How does an antibody grip a mostly helical surface where small alanines and a few larger hydrophobic side chains lie among charged ones? That is the problem posed by this site on 4-oxalocrotonate tautomerase from the Telluria group. Every structure and binding outcome here is a computer prediction, not a measurement.

Target: MPILNVTLSSALDVAQSTRIAATLTRLTKQLLLKDETLTSVAISHVAPAHWFIGATALAQLEKTTFLLNILVTDETNTASQKAAYIAAVFAAMAEELGDLHEVSYIHIHDARAAAWGYGGLTQQYRAVRKTLG

Starting antibody Fv: VH: EVQLVESGAEVKKPGSSVKVSCKASGGFSRYSIVSWVRQAPGQGLEWMGGIDLIYDIINYAQKFQGRVTITADRSTSTVYMELSGLRSEDTAVYYCARRNLISKGGAGDLWGRGTLVTVSS VL: QSVLTQPPSASGTPGQRVTISCSGSSSDIEYTFVYWYQQLPGTAPKLLIYRSDERPSGVPDRFSGSKSGTSASLAISGLRSEDEADYYCATIEYANLEQVFGGGTKLTVL

Here is the predicted structure of the unmutated complex.
């Protein structure tokens, strides 16, 4: 169900991407209670020379950073669940990337159930079908 | 250099409680995770619980759930662990350990010297 | 019994290379980082290896870590009598901050 878009400041490496995808899928299940078989993780790279924090390039700061955009259906997670998720993901990514800049963003986007879906169906349709038995 | 200073050794009776403190001499960064790990005589390391100081998110090992309480006092840069209902098998050295999530290299991993708690009649 | 399995003991003679294994499930080791701690008698644990194969400043390069699949190893080359200690592998579960320790390996230097 959730869509995870991850942008890394480090060059992509298949072994690292595999660990990140596994870790994020597990944290998303454990803390947001999402189905791990429906969790989609895509990982991309923006070079440190082209990524700026406070108008200074990461290449100059000698730090890593990441951006996580995760999309979930609105009203399916509490504020406490989101805070725990953000803290856990930050901790896991700090370990994975090393020398992490504190300005690394995790954005949990609460999407309207009618505005997204998988398999050609909206999440709203899936929720209604579930209640009809 | 930051050091973790734990409270002194204690001798306790069965059924009582103990509260061990852990103070960072240079303060705790909010990016710190503080864990309590104990070691009974001749035994291995056993995680009891931990606190993430970003949001004061606290977790306990299942074995100690209901007996252990971890708290933090940010004004004094001190983290506490309280273990209740003490038994003889709770005789151990109690360590606090800190990880700083944004430190370079392994420099963020620090351990206190340990607090011996002896439970005897 | 811990989730991470270590041999309870290991031994070697000065100058030899000794390895200490740490094994677990794929969720315990394959997709996580392994830490190694040295505990000298009567002292607190000291970090030797973090992120499975990296050394903190001040740790000699005769200590090395490696990881393959569901197994991790600590290698000590040029064994010295002062290396006689207990060695622990560990992982962290970030969902609940749990540090998972192996049972420890007592290294004897003969």
């Amino acid at each position: 169900m959730p869509i995870l878009n991850v942008t890394l400041s480090s060059a992509l490496d298949v072994a690292q991407s595999t660990r990140i995808a596994a870790t994020l899928t597990r944290l998303t299940k454990q803390l947001l209670l999402k189905d791990e078989t429906l969790t989609s993780v895509a990982i991309s790279h923006v070079a440190p020379a082209h990524w700026f924090i406070g108008a200074t390039a990461l290449a100059q700061l000698e730090k890593t950073t990441f951006l996580l955009n995760i999309l979930v259906t609105d009203e399916t997670n509490t504020a406490s669940q989101k805070a725990a998720y953000i803290a856990a993901v930050f901790a896991a990514m700090a370990e994975e990337l090393g020398d992490l800049h504190e300005v690394s963003y995790i954005h949990i986007h609460d999407a309207r159930a009618a505005a997204w879906g998988y398999g050609g169906l909206t999440q709203q349709y899936r929720a209604v079908r579930k209640t009809l038995g | 250099e930051v050091q973790l200073v734990e409270s002194g050794a204690e001798v306790k009776k069965p059924g009582s409680s103990v509260k061990v403190s852990c103070k960072a001499s240079g303060g705790f960064s909010r990016y710190s995770i503080v864990s309590w790990v104990r070691q009974a005589p001749g035994q291995g390391l056993e995680w009891m619980g931990g606190i993430d100081l970003i949001y004061d998110i606290i977790n306990y090992a299942q074995k100690f759930q209901g007996r252990v309480t971890i708290t933090a006092d940010r004004s004094t840069s001190t983290v506490y662990m309280e273990l209740s209902g003490l038994r003889s098998e709770d005789t151990a050295v109690y360590y606090c350990a800190r990880r700083n999530l944004i430190s370079k290299g392994g420099a963020g991993d620090l351990w206190g010297r340990g607090t011996l708690v002896t439970v005897s009649s | 019994q811990s989730v991470l399995t270590q041999p309870p003991s290991a031994s070697g003679t000065p100058g030899q290379r000794v390895t200490i294994s740490c094994s677990g499930s794929s969720s315990d080791i394959e997709y996580t980082f392994v830490y190694w701690y040295q505990q000298l008698p009567g002292t607190a644990p000291k970090l030797l290896i973090y992120r499975s194969d990296e050394r903190p400043s001040g740790v000699p390069d005769r200590f090395s870590g490696s990881k393959s699949g569901t197994s991790a190893s600590l290698a000590i080359s040029g064994l010295r009598s002062e290396d006689e200690a207990d060695y622990y592998c560990a992982t962290i579960e970030y969902a609940n901050l749990e540090q998972v320790f192996g049972g420890g390996t007592k290294l004897t230097v003969l």

Numbering runs sequentially along each chain. Antibody residues carry the prefix VH or VL, and residues without one belong to the target.

## Design 1

Problem: If VH I102L + VL T32K + VL Q99I were the only differences from the starting design, would predicted binding stay the same?

Solution: No, it increases, and all three mutations are kept. In CDR-H3, isoleucine meets only F90, whereas leucine, branching farther from the backbone, also reaches L100 and E102. Neither new VL residue makes steady contact. Broader packing is a plausible cause, but no mutation is tested alone.

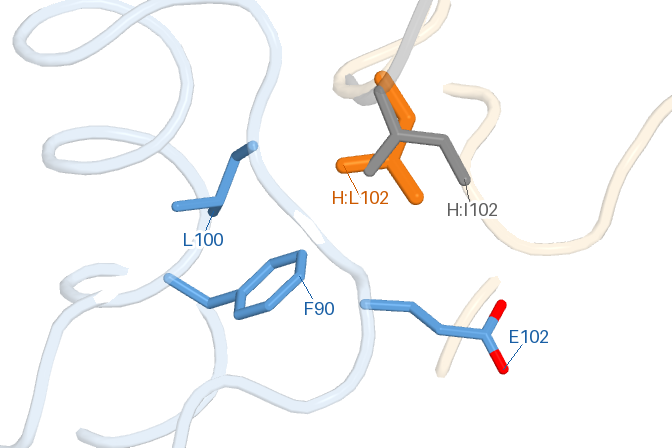
VH I102L beside F90, L100 and E102, with the old side chain gray, the new one orange and target residues blue. These views use one predicted model apiece and draw its polar contacts as dashes; only those that persist from model to model count as bonds in the text.

## Design 2

Problem: Does VH Y31D + VH Y55F + VL Y94R retain less predicted affinity than the best design so far?

Solution: Yes, it retains less. In CDR-H1, aspartate gives up tyrosine's packing against F90 and E102 and its hydrogen bond to E102. VH F55 still meets A87. In CDR-L3, arginine gains salt bridges to E95 and E96 and a hydrogen bond to T23, but leaves A91. Either lost ring could matter.

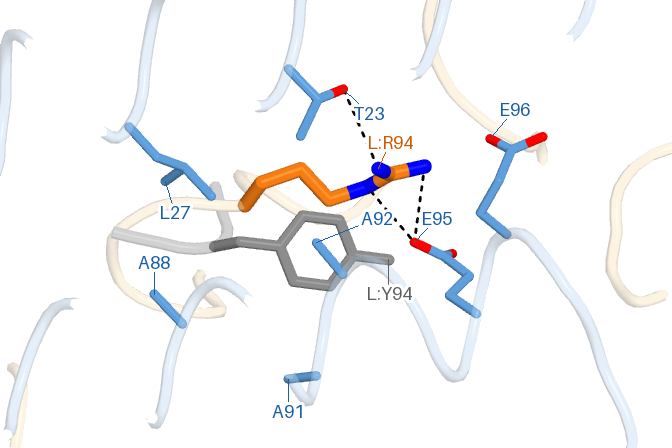
VL Y94R with T23, A91, A92, E95 and E96.

## Design 3

Problem: Is VH Y55R predicted to improve on the best design so far?

Solution: No, it is roughly equal and is not kept. Both side chains rest against A87, suggesting that this CDR-H2 contact needs no ring.

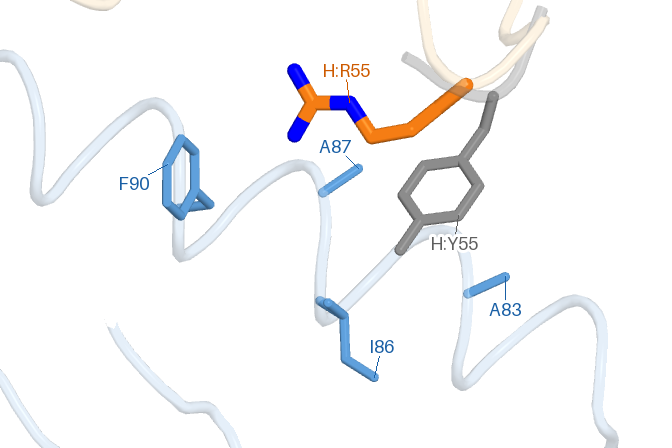
VH Y55R near A83, A87 and F90.

## Design 4

Problem: True or false: relative to the best design so far, VL Y31H favors predicted binding.

Solution: True, and it is carried forward. The smaller CDR-L1 ring lies against A22 just as tyrosine does, while nearby VL F33 picks up a contact with R19. The loop may settle better, though the contacts at the mutated position do not explain the gain.

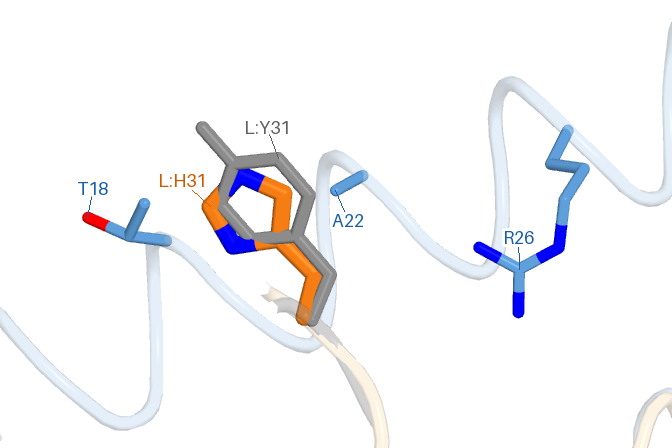
VL Y31H near T18, A22 and R26.

## Design 5

Problem: Is VL A95K expected to help or hurt the interaction?

Solution: Hurt. Lysine keeps alanine's contacts with Q30 and L31, and VH L101 gains one with F90, but the salt bridge from VL E93 to R26 disappears. A long cation may unsettle this part of CDR-L3, although the lost bridge need not be the cause.

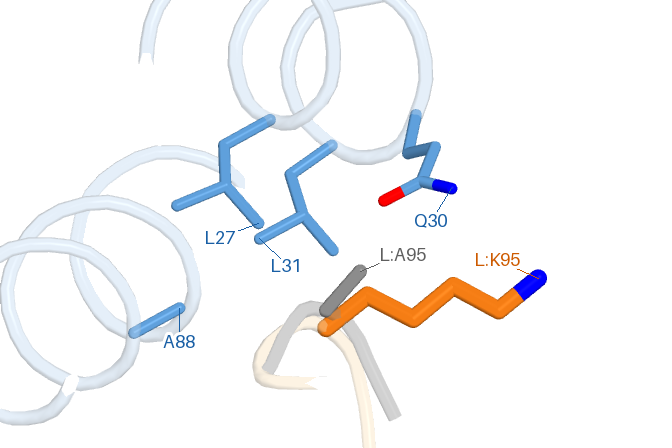
VL A95K among L27, Q30, L31 and A88.

## Design 6

Problem: Say what VL Y94R alone does to the modelled interaction.

Solution: It loosens it. Tyrosine covers A91, A92 and E95 and hydrogen-bonds to E95. Arginine forms a salt bridge instead, but again loses A91. Charge pairing apparently cannot replace a flat ring over the alanines, and this mutation may account for some of design 2's decline.

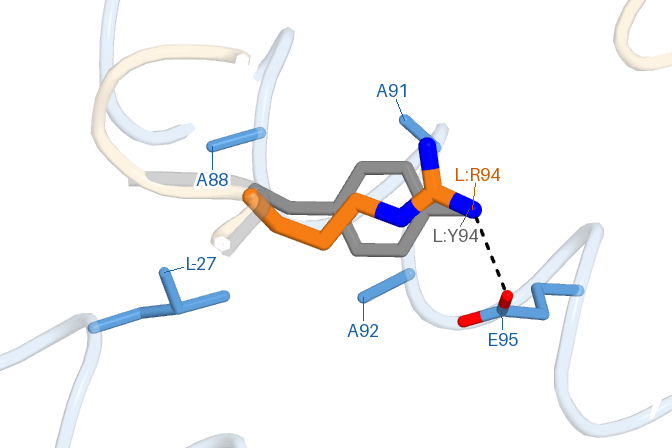
VL Y94R beside A91, A92 and E95.

## Design 7

Problem: If VH D52F were the only difference from the best design so far, would computed binding stay the same?

Solution: No, it rises, and the mutation is kept. The CDR-H2 aspartate only grazes A87, while phenylalanine lies across A87 and A91. Alanines leave a shallow nonpolar surface, which probably suits a ring better than a carboxylate that prefers water.

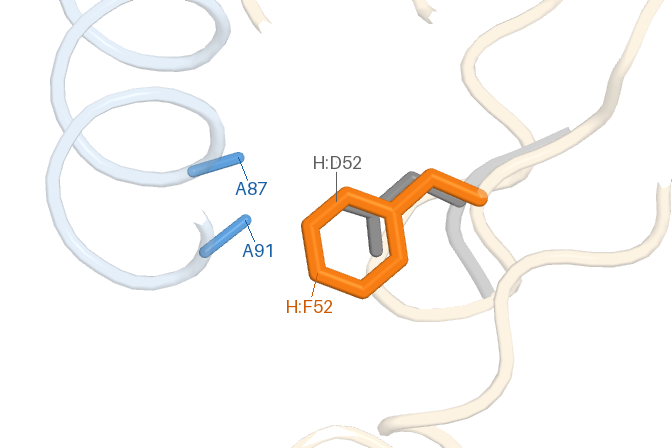
VH D52F beside A87 and A91.

## Design 8

Problem: Is VH Y31F + VH Y55P + VH K104S predicted to have less affinity than the best design so far?

Solution: No, about the same, and the set is dropped. Phenylalanine preserves the packing on F90 and E102 without the hydrogen bond. Proline, like the tyrosine it replaces, only brushes A87, and serine nearly loses lysine's contact with D99. New contacts, VH I57 with A84 and VL Y94 with A88, may offset small losses.

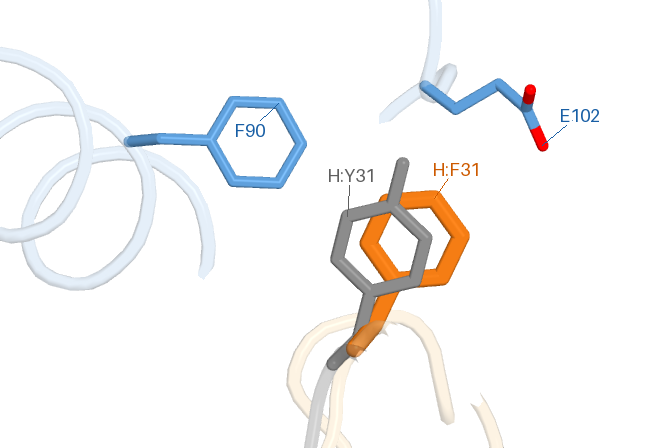
VH Y31F beside F90 and E102.

## Design 9

Problem: Does the prediction make VL E93N an improvement on the best design so far?

Solution: No, the two are about level, so glutamate stays. Asparagine surrenders both packing and a salt bridge with R26 and only skims Q30. The bridge seems worth little overall, perhaps because pairing charges means stripping water from them.

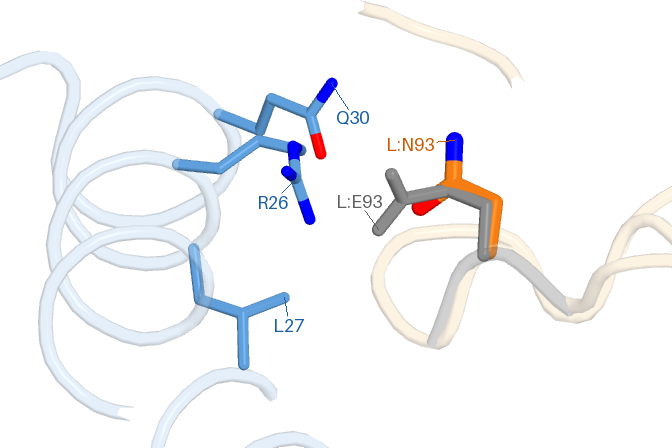
VL E93N near R26, L27 and Q30.

## Design 10

Problem: True or false: VL F33M is predicted to favor binding over the best design so far.

Solution: False; binding is essentially unaffected, and phenylalanine stays. Methionine in CDR-L1 holds E95 and E96 but loses R19, which now has the like-charged VL K67 nearby. The VH R99 salt bridge to E95 and the VL A95 contact with L31 also go. The contacts do not explain why this costs so little.

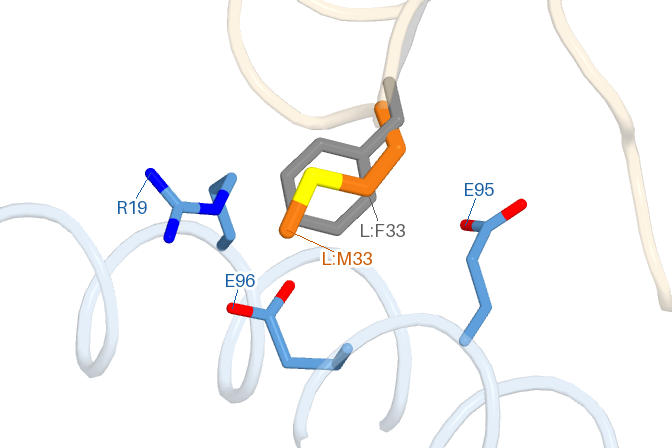
VL F33M beside R19, E95 and E96.

## Design 11

Problem: Would VL H31D + VL Y35R + VL Y94I help or hurt predicted binding?

Solution: Hurt. Aspartate leaves A22, arginine scarcely reaches E95, and isoleucine meets L27 and A91 but abandons A92 and E95. Both tyrosine hydrogen bonds to E95 vanish. That is a likely cost, though the three effects cannot be separated.

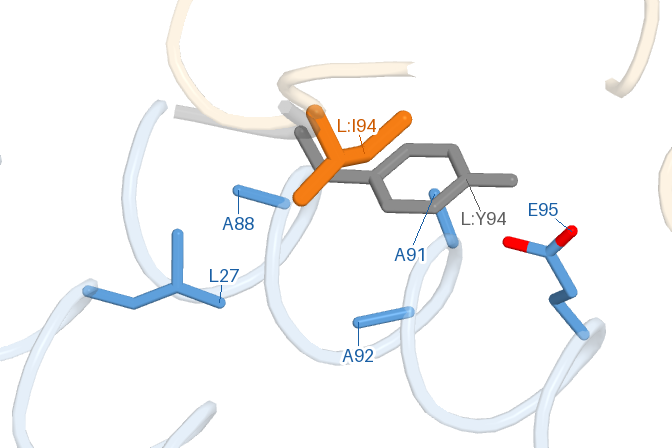
VL Y94I among L27, A91, A92 and E95.

## Design 12

Problem: Say what VL F33Y is computed to do to the interaction.

Solution: Nothing notable, so it is not adopted. The ring still lies against R19, E95 and E96, and the hydroxyl adds hydrogen bonds to R19 and E96. These may merely replace bonds to water.

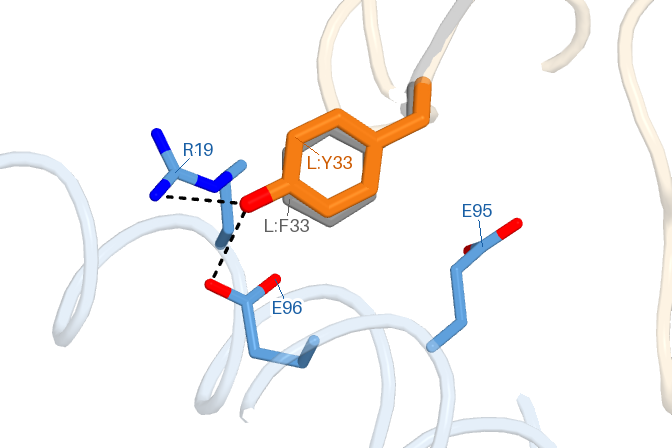
VL F33Y with R19, E95 and E96.

## Design 13

Problem: With VL E93R as the only change to the best design so far, would modelled binding hold steady?

Solution: No, it falls. Glutamate pairs with R26, whereas arginine finds no lasting contact. Since neutral asparagine is tolerated, the likely trouble is positive charge or bulk near R26, more than the missing bridge.

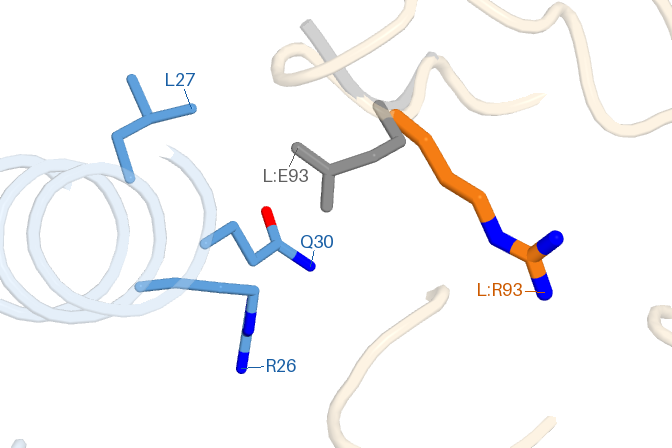
VL E93R near R26, L27 and Q30.

## Design 14

Problem: Does VH Y31F + VL E93D + VL Y94F retain less computed affinity than the best design so far?

Solution: Yes, less. Both rings keep their packing but lose their hydrogen bonds, to E102 and E95 respectively. Aspartate still pairs with R26 without packing against it, and VL A95 loses L31. Designs 8 and 9 tolerate changes at the first two positions, so suspicion falls on the VL Y94 hydroxyl, without proof.

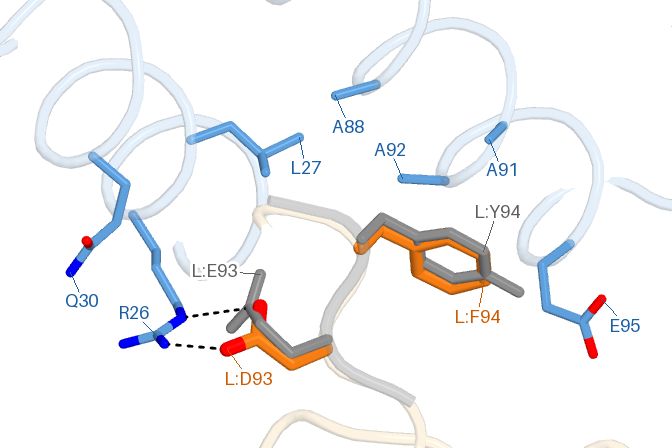
VL Y94F + VL E93D with R26, A91, A92 and E95.

## Design 15

Problem: Is VH R99H predicted to be a step up from the best design so far?

Solution: No, it is comparable, and arginine stays. The shorter histidine loses the salt bridge from CDR-H3 to E95 and makes no stable contact. The bridge appears dispensable, perhaps because VL Y35 and VL Y94 already hydrogen-bond to E95.

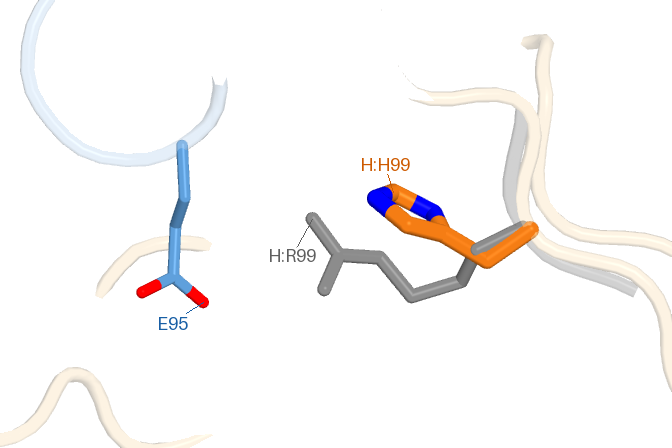
VH R99H near E95.

## Design 16

Problem: True or false: relative to the best design so far, VH K104N should strengthen modelled binding.

Solution: False; little changes, and lysine remains. It rests against D99 without a salt bridge, while asparagine hardly reaches that far. As design 8 also suggests, this CDR-H3 contact seems minor.

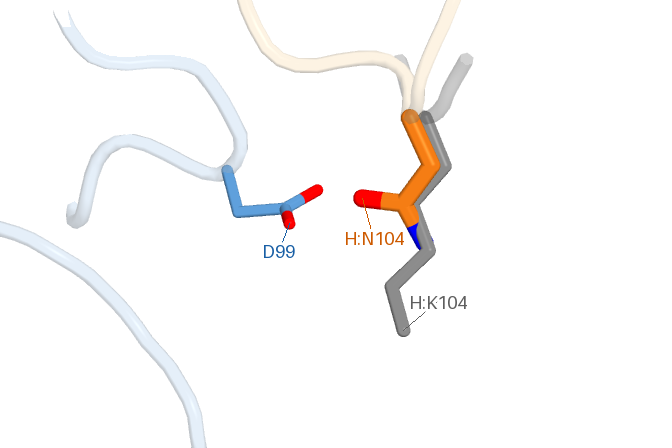
VH K104N near D99.

## Design 17

Problem: Is VH F52L + VH L102I + VL H31R expected to help or hurt the interaction?

Solution: Hurt. Leucine keeps A87 but loses A91, and isoleucine keeps F90 but loses L100 and E102. Arginine still meets A22, while VL A95 loses L31. Reduced packing fits designs 1 and 7, but no single mutation can be blamed.

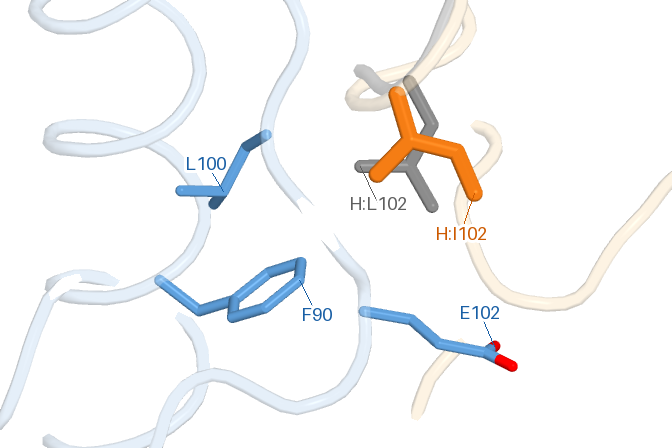
VH L102I beside F90, L100 and E102.

## What the target wants

The best overall is design 7, predicted with a confident interface to bind far better than the start. It carries VH D52F + VH I102L + VL Y31H + VL T32K + VL Q99I.

Final antibody Fv: VH: EVQLVESGAEVKKPGSSVKVSCKASGGFSRYSIVSWVRQAPGQGLEWMGGIFLIYDIINYAQKFQGRVTITADRSTSTVYMELSGLRSEDTAVYYCARRNLLSKGGAGDLWGRGTLVTVSS VL: QSVLTQPPSASGTPGQRVTISCSGSSSDIEHKFVYWYQQLPGTAPKLLIYRSDERPSGVPDRFSGSKSGTSASLAISGLRSEDEADYYCATIEYANLEIVFGGGTKLTVL

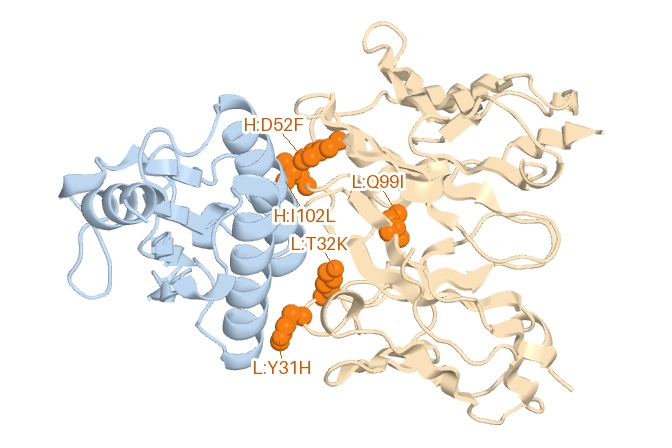
The final complex, with the target pale blue, the antibody pale orange and side chains that differ from the start as orange spheres.

The predictions favor rings over the helical alanines: phenylalanine at VH 52 across A87 and A91, and tyrosine at VL 94 across A91 and A92, hydrogen-bonded to E95. They prefer histidine to tyrosine at VL 31, beside A22. Less certainly, since these were changed only in combination, they favor leucine at VH 102 and an aromatic at VH 31 against F90 and E102, and tyrosine at VL 35 against E95.

VH 55, VH 99, VH 104 and VL 33 tolerate the substitutions tried, and VL 93 accepts an acid or a neutral amide. Avoid arginine at VL 93 or VL 94 and lysine in place of the small VL A95. Overall, the predictions reward covering nonpolar surface more than adding salt bridges.